# Substitutions at a nanobody interface with Coxiella burnetii Mip

A lone tryptophan, accompanied by tyrosines and phenylalanines, marked the site examined on the FKBP-type domain of Mip, a peptidyl-prolyl cis-trans isomerase from Coxiella burnetii. All structures and outcomes reported here were computed, not measured.

Target sequence: NDEVTVNYEGRLINGTVFDSSYKRGQPATFPLKSVIKGWQEALTRMKPGAIWEIYVPPQLAYGEQGAPGVIGPNEALIFKVNLISVKKK

Starting nanobody: QLQLVESGGGLVQAGGSMRLSCAASGSILNSLLGWHRQAPGKQRELVAAIAFDVINYDDSVKGRFTISRDNTKNTVYLQMNSLKVEDTAVYYCARYRLPGDEGIYWGQGTQVTVSS

Backbone model:
């Protein structure tokens, strides 16, 4: 039940930012098992301090359902993720 | 699991106002959130969605409805003004967060009935 603390920006392929921890003014902390599959795959390979730009296909993100009103069906997403720390449990 | 519970629905006269609340059993801080509605005999449809700094409304409610969130109370709101009979529906809260592949978490819904 590891927790990760990150700064991140999420964009649609067309460049539209749909989420950003920077705009909230503080890093975000998530239980690792609670994030989308594409994040789980990337974060387990990252070390603290790393900054990755990851391209997440829809099946590893929000799939056919999307997040209506925010992310359309079958949208691939681009995230810039800065892994700040990992808290192991 | 995360649970979502809507409240605030009921009967209201056309032209009136109503505020719906959706209480989440866990943190919504990093969640994508929305309100949907399902009128009798119709499919569930988007009403409003909110990410942190991005808000979208269906054209039929733009200017009349306002979605907002209180992250300290883990609650999402839908303020509905200038209600029309066409707004009659069961309203559902939705959470689209960054965990797993469980898709959309839905509440059980709250009935809004607008009478003329």
């Amino acid at each position: 039940n590891d927790e990760v603390t990150v700064n991140y920006e999420g964009r649609l392929i067309n460049g539209t930012v749909f989420d950003s921890s920077y705009k909230r003014g503080q890093p975000a902390t998530f239980p690792l098992k609670s994030v989308i599959k594409g994040w789980q795959e990337a974060l387990t390979r990252m070390k603290p301090g790393a900054i990755w730009e990851i391209y997440v296909p829809p099946q590893l993100a929000y799939g056919e359902q999307g997040a209506p009103g925010v992310i359309g069906p079958n949208e691939a997403l681009i995230f810039k993720v800065n892994l700040i720390s990992v808290k192991k449990k | 699991q995360l649970q979502l519970v809507e409240s605030g629905g009921g009967l209201v006269q056309a032209g009136g106002s109503m505020r719906l609340s959706c209480a989440a059993s866990g943190s919504i801080l990093n969640s994508l959130l929305g309100w949907h509605r399902q009128a009798p005999g119709k499919q569930r449809e988007l009403v409003a969605a909110i990410a942190f700094d991005v808000i979208n409304y269906d054209d039929s409610v733009k200017g009349r409805f306002t979605i907002s969130r209180d992250n300290t109370k883990n609650t999402v709101y839908l303020q509905m003004n200038s209600l029309k009979v066409e707004d009659t529906a069961v309203y559902y809260c939705a959470r689209y967060r960054l965990p797993g592949d469980e898709g959309i978490y839905w509440g059980q819904g709250t009935q809004v009935t607008v009478s003329s």

Numbering runs sequentially along each chain, without an antibody scheme. Each mutant was built from and compared with the best design so far, called the template. Substituted residues belong to the binder, and their contact partners to the target.

## CDR3 and the target loops

In Gly100Ala + Ile104His, the original glycine had grazed target Ser34, Val35 and Ile36, while the isoleucine lay against Gln65 and Pro68. Predicted binding held steady, and the template was kept. Ala100 brushed Ala61, and His104 hydrogen-bonded to Gln65 and the Gly66 backbone, perhaps trading packing for polar contacts of similar worth.

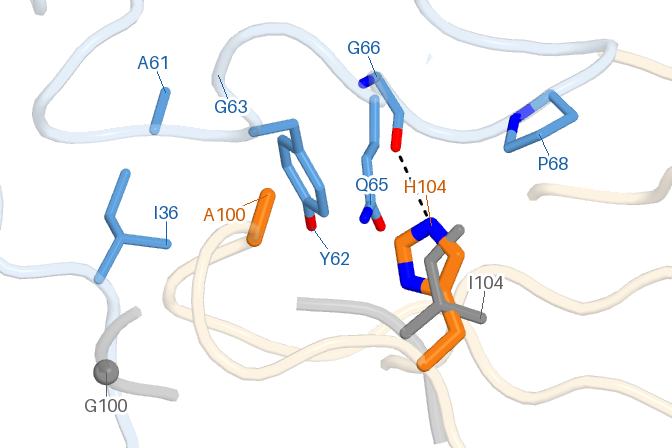
Gly100Ala + Ile104His, with old side chains gray, new ones orange and target residues, including Ile36, Gln65 and Gly66, blue. Each close-up shows one of several predicted models, with close polar atoms joined by dashes; the text follows the consensus of the predictions, so the two can differ.

Asp101Phe replaced a residue with no stable target contact. It yielded a binder predicted to be about equivalent to the template and was not retained. Phe101 met Ile36 and formed a main-chain hydrogen bond with Ser34, without evident benefit.

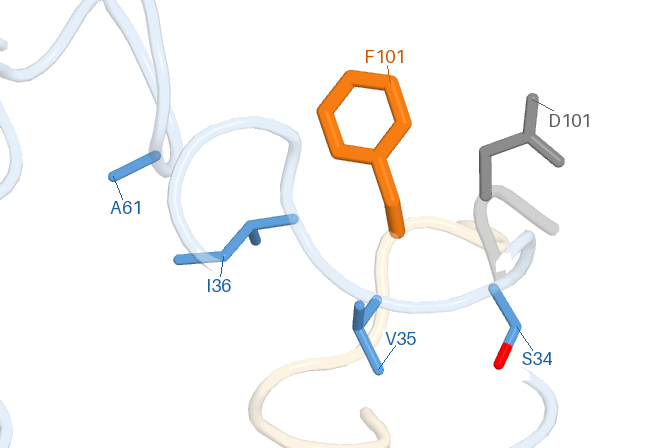
Asp101Phe near target Ser34 and Ile36, with the old binder overlaid on the new pose.

## Contacts with target Val70 and Phe30

Leu32Val shortened a CDR1 side chain that rested on target Ala67 and Val70. In the model, it appeared to leave the nanobody better at binding, and this mutant became the template. Val32 kept only Val70, but binder Leu98 gained Phe18 and Val70, and binder Tyr96 hydrogen-bonded to the Pro68 backbone. The benefit may have come from CDR3 settling differently.

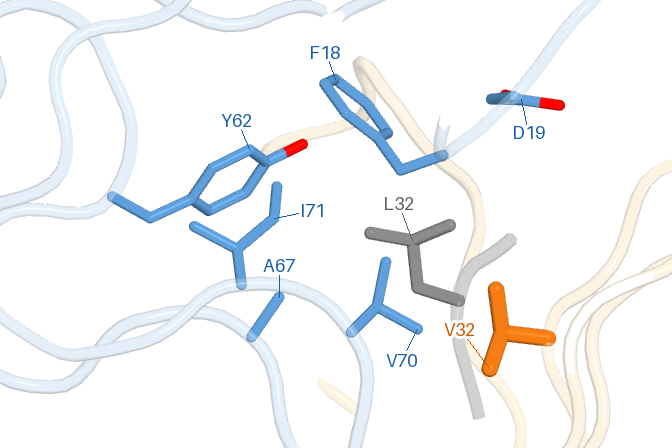
Leu32Val beside target Phe18, Ala67 and Val70.

Arg97His altered a CDR3 residue that now touched target Phe30 and hydrogen-bonded to the Thr29 backbone. Computed binding held, and the template stood. His97 kept only the Phe30 contact, suggesting that the hydrogen bond contributed little.

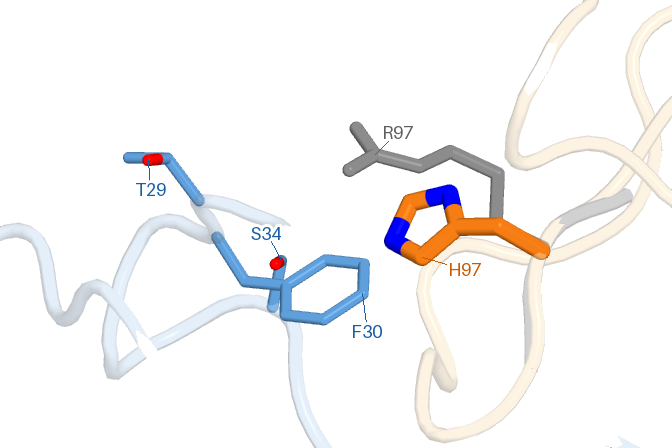
Arg97His with target Thr29, Phe30 and Ser34.

## CDR1 and CDR2 at target Gly69, Arg24 and Phe18

Ala49Leu was tried where CDR2 lay against target Gly69. Predicted binding dropped sharply, and the mutant was set aside. No reliable complex emerged, possibly because leucine needed more room than this close approach allowed.

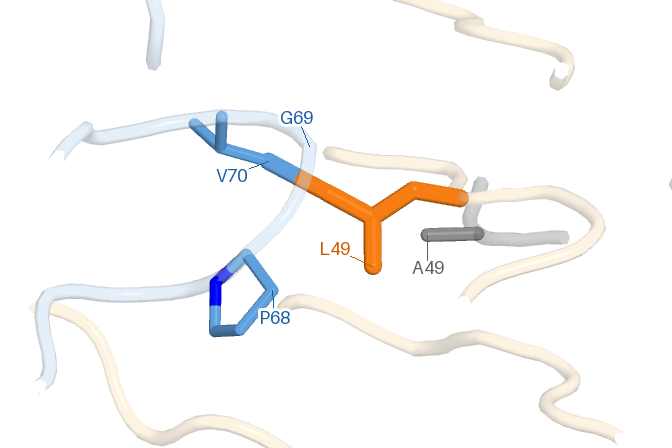
Ala49Leu with target Pro68, Gly69 and Val70.

Asn30Arg, applied to a CDR1 residue touching target Arg24, yielded a far looser binder in the prediction and was dropped. Its placement was uncertain, but repulsion between the arginines was a plausible cause.

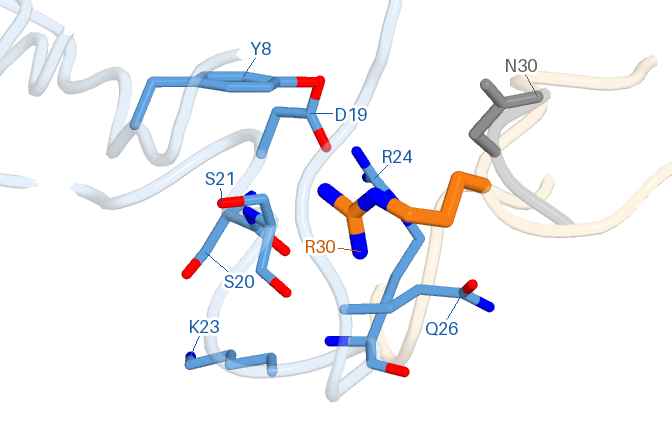
Asn30Arg, superimposed on the earlier design's pose, near target Asp19, Lys23 and Arg24.

Ala51Val enlarged a CDR2 residue that only skimmed target Phe18. The modelled nanobody appeared much worse at binding, so alanine stayed. No dependable pose was obtained; a branched side chain may have crowded the interface or distorted CDR2.

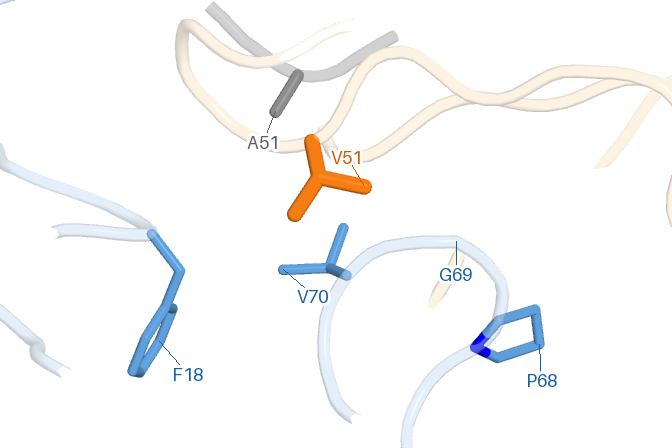
Ala51Val, placed on the earlier design's pose, near target Phe18 and Val70.

## The aromatic pocket and adjoining loop

Asn56Asp + Pro99Ala changed an asparagine that contacted target Gly69 and hydrogen-bonded to its backbone, and a proline nestled among Tyr8, Phe30, Ile36, Trp39 and Phe79. The proline's backbone also bonded to Ile36 and Tyr62. Predicted binding worsened greatly, and neither substitution was kept. The complex could not be placed reliably. Poorer pocket filling or a carboxylate facing the target backbone could each have been responsible.

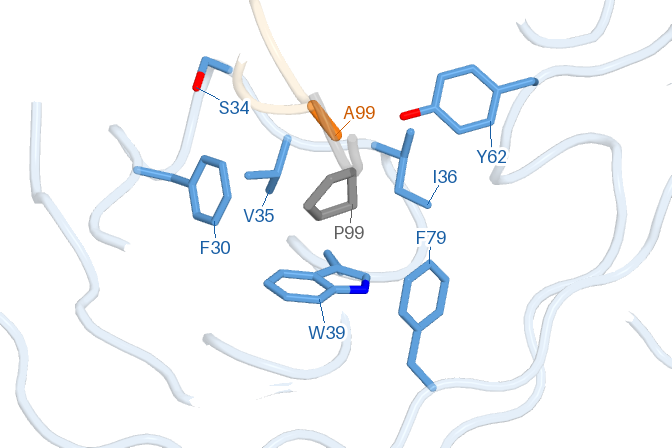
Pro99Ala, overlaid on the earlier design's pose, among target Phe30, Ile36, Trp39 and Phe79.

Tyr96Arg was tried at a CDR3 residue that lay on target Ala67 and Pro68 and hydrogen-bonded to the latter's backbone. Binding rose greatly, per the model, and the mutant became the template. Arg96 lay along Tyr62 and Ala67 and hydrogen-bonded to Gln65 and the Gly66 backbone. Its long stem and donor-rich tip probably suited this loop, outweighing losses that included the salt bridge from binder Asp53 to target Lys23.

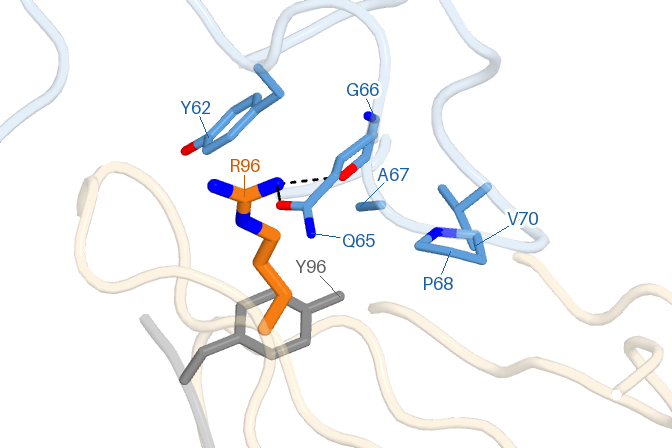
Tyr96Arg with target Tyr62, Gln65, Gly66 and Ala67.

## Around target Phe18 and Asp19

Val54Trp replaced a CDR2 residue in glancing contact with target Thr16, Val17 and Val70. It yielded a much looser predicted binder and was discarded. Trp54 pressed against Thr16 and Val17, while binder Leu29, Ala51 and Phe52 lost contact with Arg24, Val70 and Val17, respectively. The indole may have displaced its neighbors.

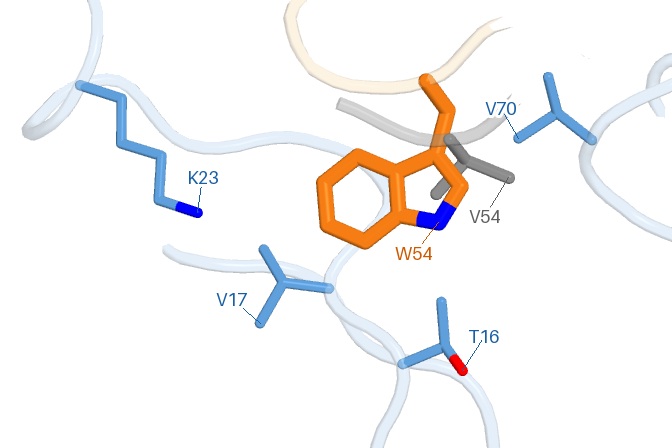
Val54Trp beside target Thr16, Val17 and Val70.

Arg97Lys + Leu98Lys exchanged an arginine, by then only near target Phe30, Ser34 and Tyr62, and a leucine seated against Phe18, Asp19, Tyr62 and Ile71. In the model, the pair appeared to leave binding far weaker, and the template stood. Lys97 merely brushed Tyr62. Lys98 formed a salt bridge with Asp19 and bonded to the Phe18 backbone, but lost Tyr62 and Ile71. Burying a charge probably cost more than it returned, although Leu98Lys was not tested alone.

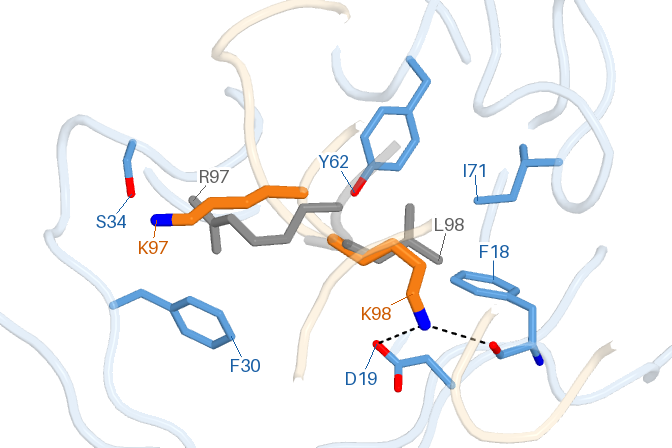
Arg97Lys + Leu98Lys with target Phe18, Asp19, Tyr62 and Ile71.

Ala49Val + Phe52Leu altered the alanine on target Gly69 and a ring spanning Val17, Phe18, Asp19, Ser20 and Lys23. Computed binding worsened markedly, and the pair was rejected. Val49 added Val70, Leu52 lost Val17, and binder Val32 and His36 lost their contacts with the target's Ala67–Val70 loop. Crowding at position 49 would agree with Ala49Leu, but losing the ring may also have mattered.

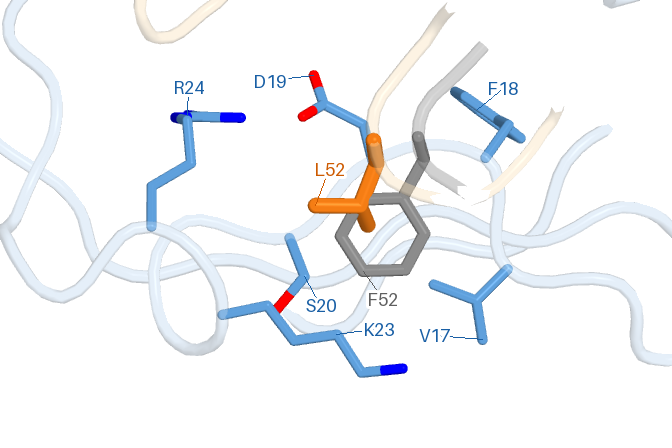
Phe52Leu against target Val17, Phe18, Asp19, Ser20 and Lys23.

## The pocket and its rim

Pro99Val was tried at the proline, which touched target Phe30 and Trp39 and shared a backbone hydrogen bond with Ile36. Predicted binding dropped, so proline stayed. Val99 preserved those contacts and added others, including Tyr8 and Val35, but binder Gly100 lost its bond to Tyr62. Proline's rigidity may have mattered more than extra packing.

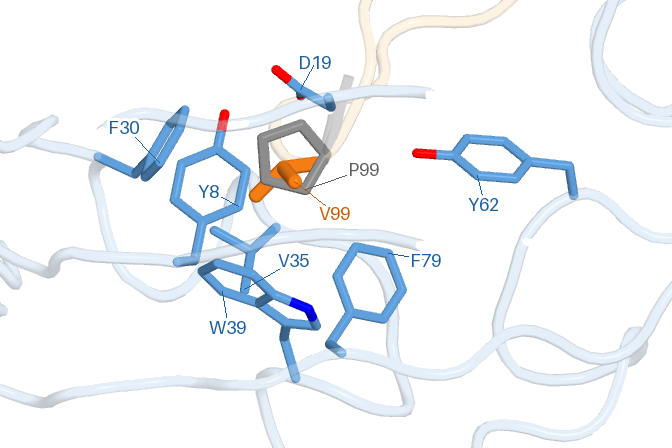
Pro99Val among target Tyr8, Phe30, Val35 and Trp39.

Asn30His + Gly100Leu replaced an asparagine loosely adjoining target Tyr8, Asp19, Arg24 and Phe30, and a glycine whose backbone bonded to Tyr62. The pair yielded a tighter predicted binder, which became the template. His30 hydrogen-bonded to Tyr8, Asp19 and Arg24 and touched Ser21, while Leu100 covered Phe30, Ser34 and Val35. Imidazole plausibly suited the polar cluster and leucine the largely nonpolar patch, but their contributions were not separated.

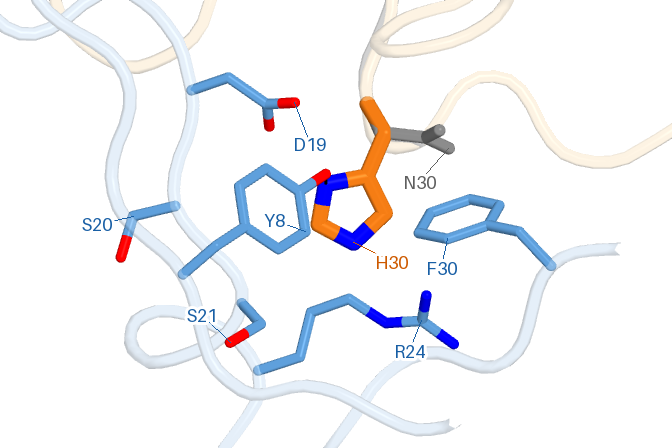
Asn30His with target Tyr8, Asp19, Ser21 and Arg24.

Val54Trp + Leu98Trp enlarged the valine skirting target Thr16, Val17 and Val70 and the leucine on Phe18, Asp19 and Tyr62. The modelled mutant appeared far worse at binding and was not kept. Trp54 met Gly69 and Val70, and Trp98 added Ala67, Val70, Ile71 and a hydrogen bond to Asp19. However, binder His30 and Ala51 lost packing, suggesting displacement. Val54Trp had been harmful alone, so the effect of Trp98 remained unclear.

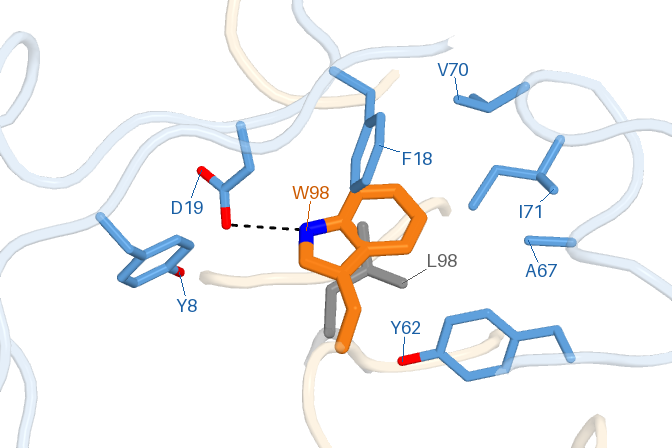
Leu98Trp among target Phe18, Asp19, Tyr62 and Val70.

Val32Trp replaced the valine resting on target Ala67 and Val70. Predicted binding held, and valine was retained. Trp32 kept both partners, reached Pro68 and bonded to its backbone, while binder Ala49 lost Gly69 and Arg96 lost Ala67. Gains and losses apparently balanced, so size alone did not govern this position.

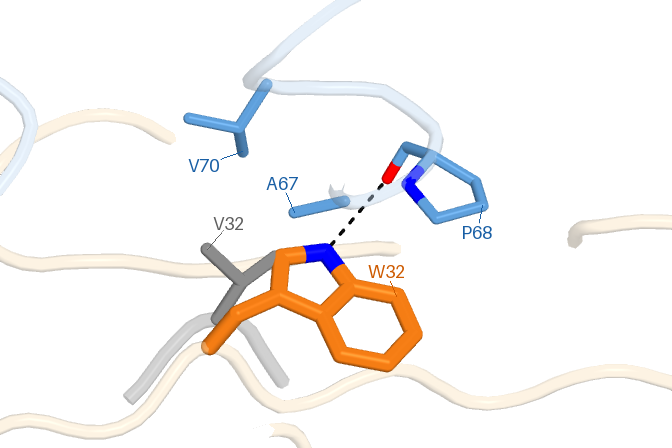
Val32Trp beside target Ala67, Pro68 and Val70.

Leu100Asp was tried at the leucine covering target Phe30, Ser34 and Val35. Binding fell steeply, per the model, and the template stood. Asp100 hydrogen-bonded to Ser34 and, through its backbone, to Tyr62, but gave up the packing. Binder His30 also lost its bond to target Arg24, which now lay near the like-charged binder Arg69. A carboxylate probably suited this nonpolar patch poorly.

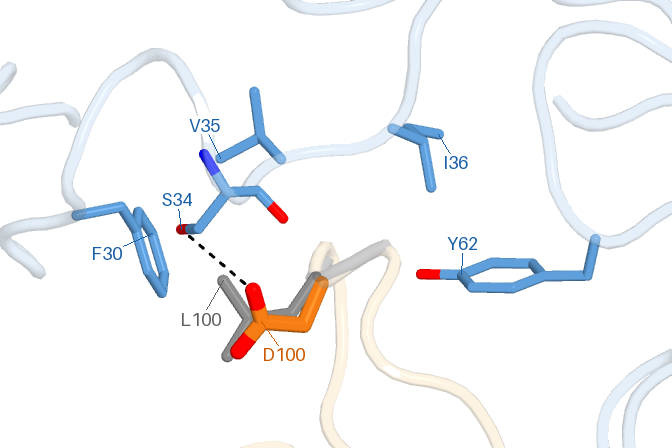
Leu100Asp with target Phe30, Ser34, Val35 and Tyr62.

## The interface as a whole

The best design carried Asn30His + Leu32Val + Tyr96Arg + Gly100Leu and was predicted to bind far better than the starting nanobody, with a confidently modelled interface.

Final sequence: QLQLVESGGGLVQAGGSMRLSCAASGSILHSVLGWHRQAPGKQRELVAAIAFDVINYDDSVKGRFTISRDNTKNTVYLQMNSLKVEDTAVYYCARRRLPLDEGIYWGQGTQVTVSS

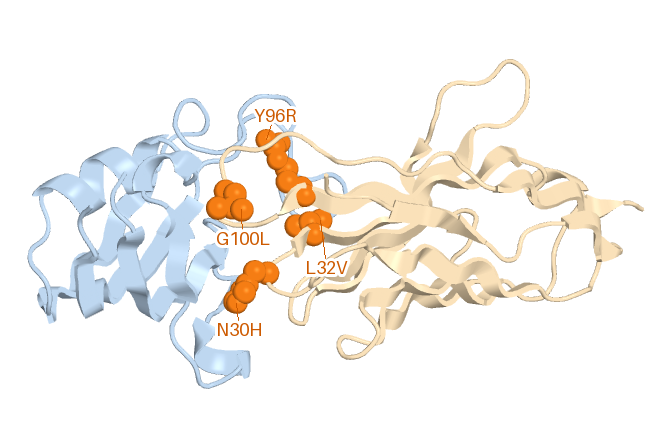
The final complex, with the target pale blue, the binder pale orange and side chains differing from the start as orange spheres.

The predictions favored a nonpolar CDR3 core: Leu98 against target Phe18 and Tyr62, a rigid Pro99 against Trp39, and Leu100 over Phe30 and Val35. Around it, they favored hydrogen-bonding side chains, most clearly binder Arg96 at target Gln65 and Gly66, and also His30, introduced only together with Leu100, at Tyr8, Asp19 and Arg24. In CDR2, the preferred design kept small alanines at 49 and 51, an aromatic Phe52 and a compact Val54.

Binder positions 32, 97, 101 and 104 tolerated some variation. The predictions disfavored added bulk at 49, 51 or 54, arginine at 30, aspartate at 100, replacement of Pro99 and, less certainly, charge at 98. Additional contacts were no guarantee of better predicted binding when neighboring residues lost theirs.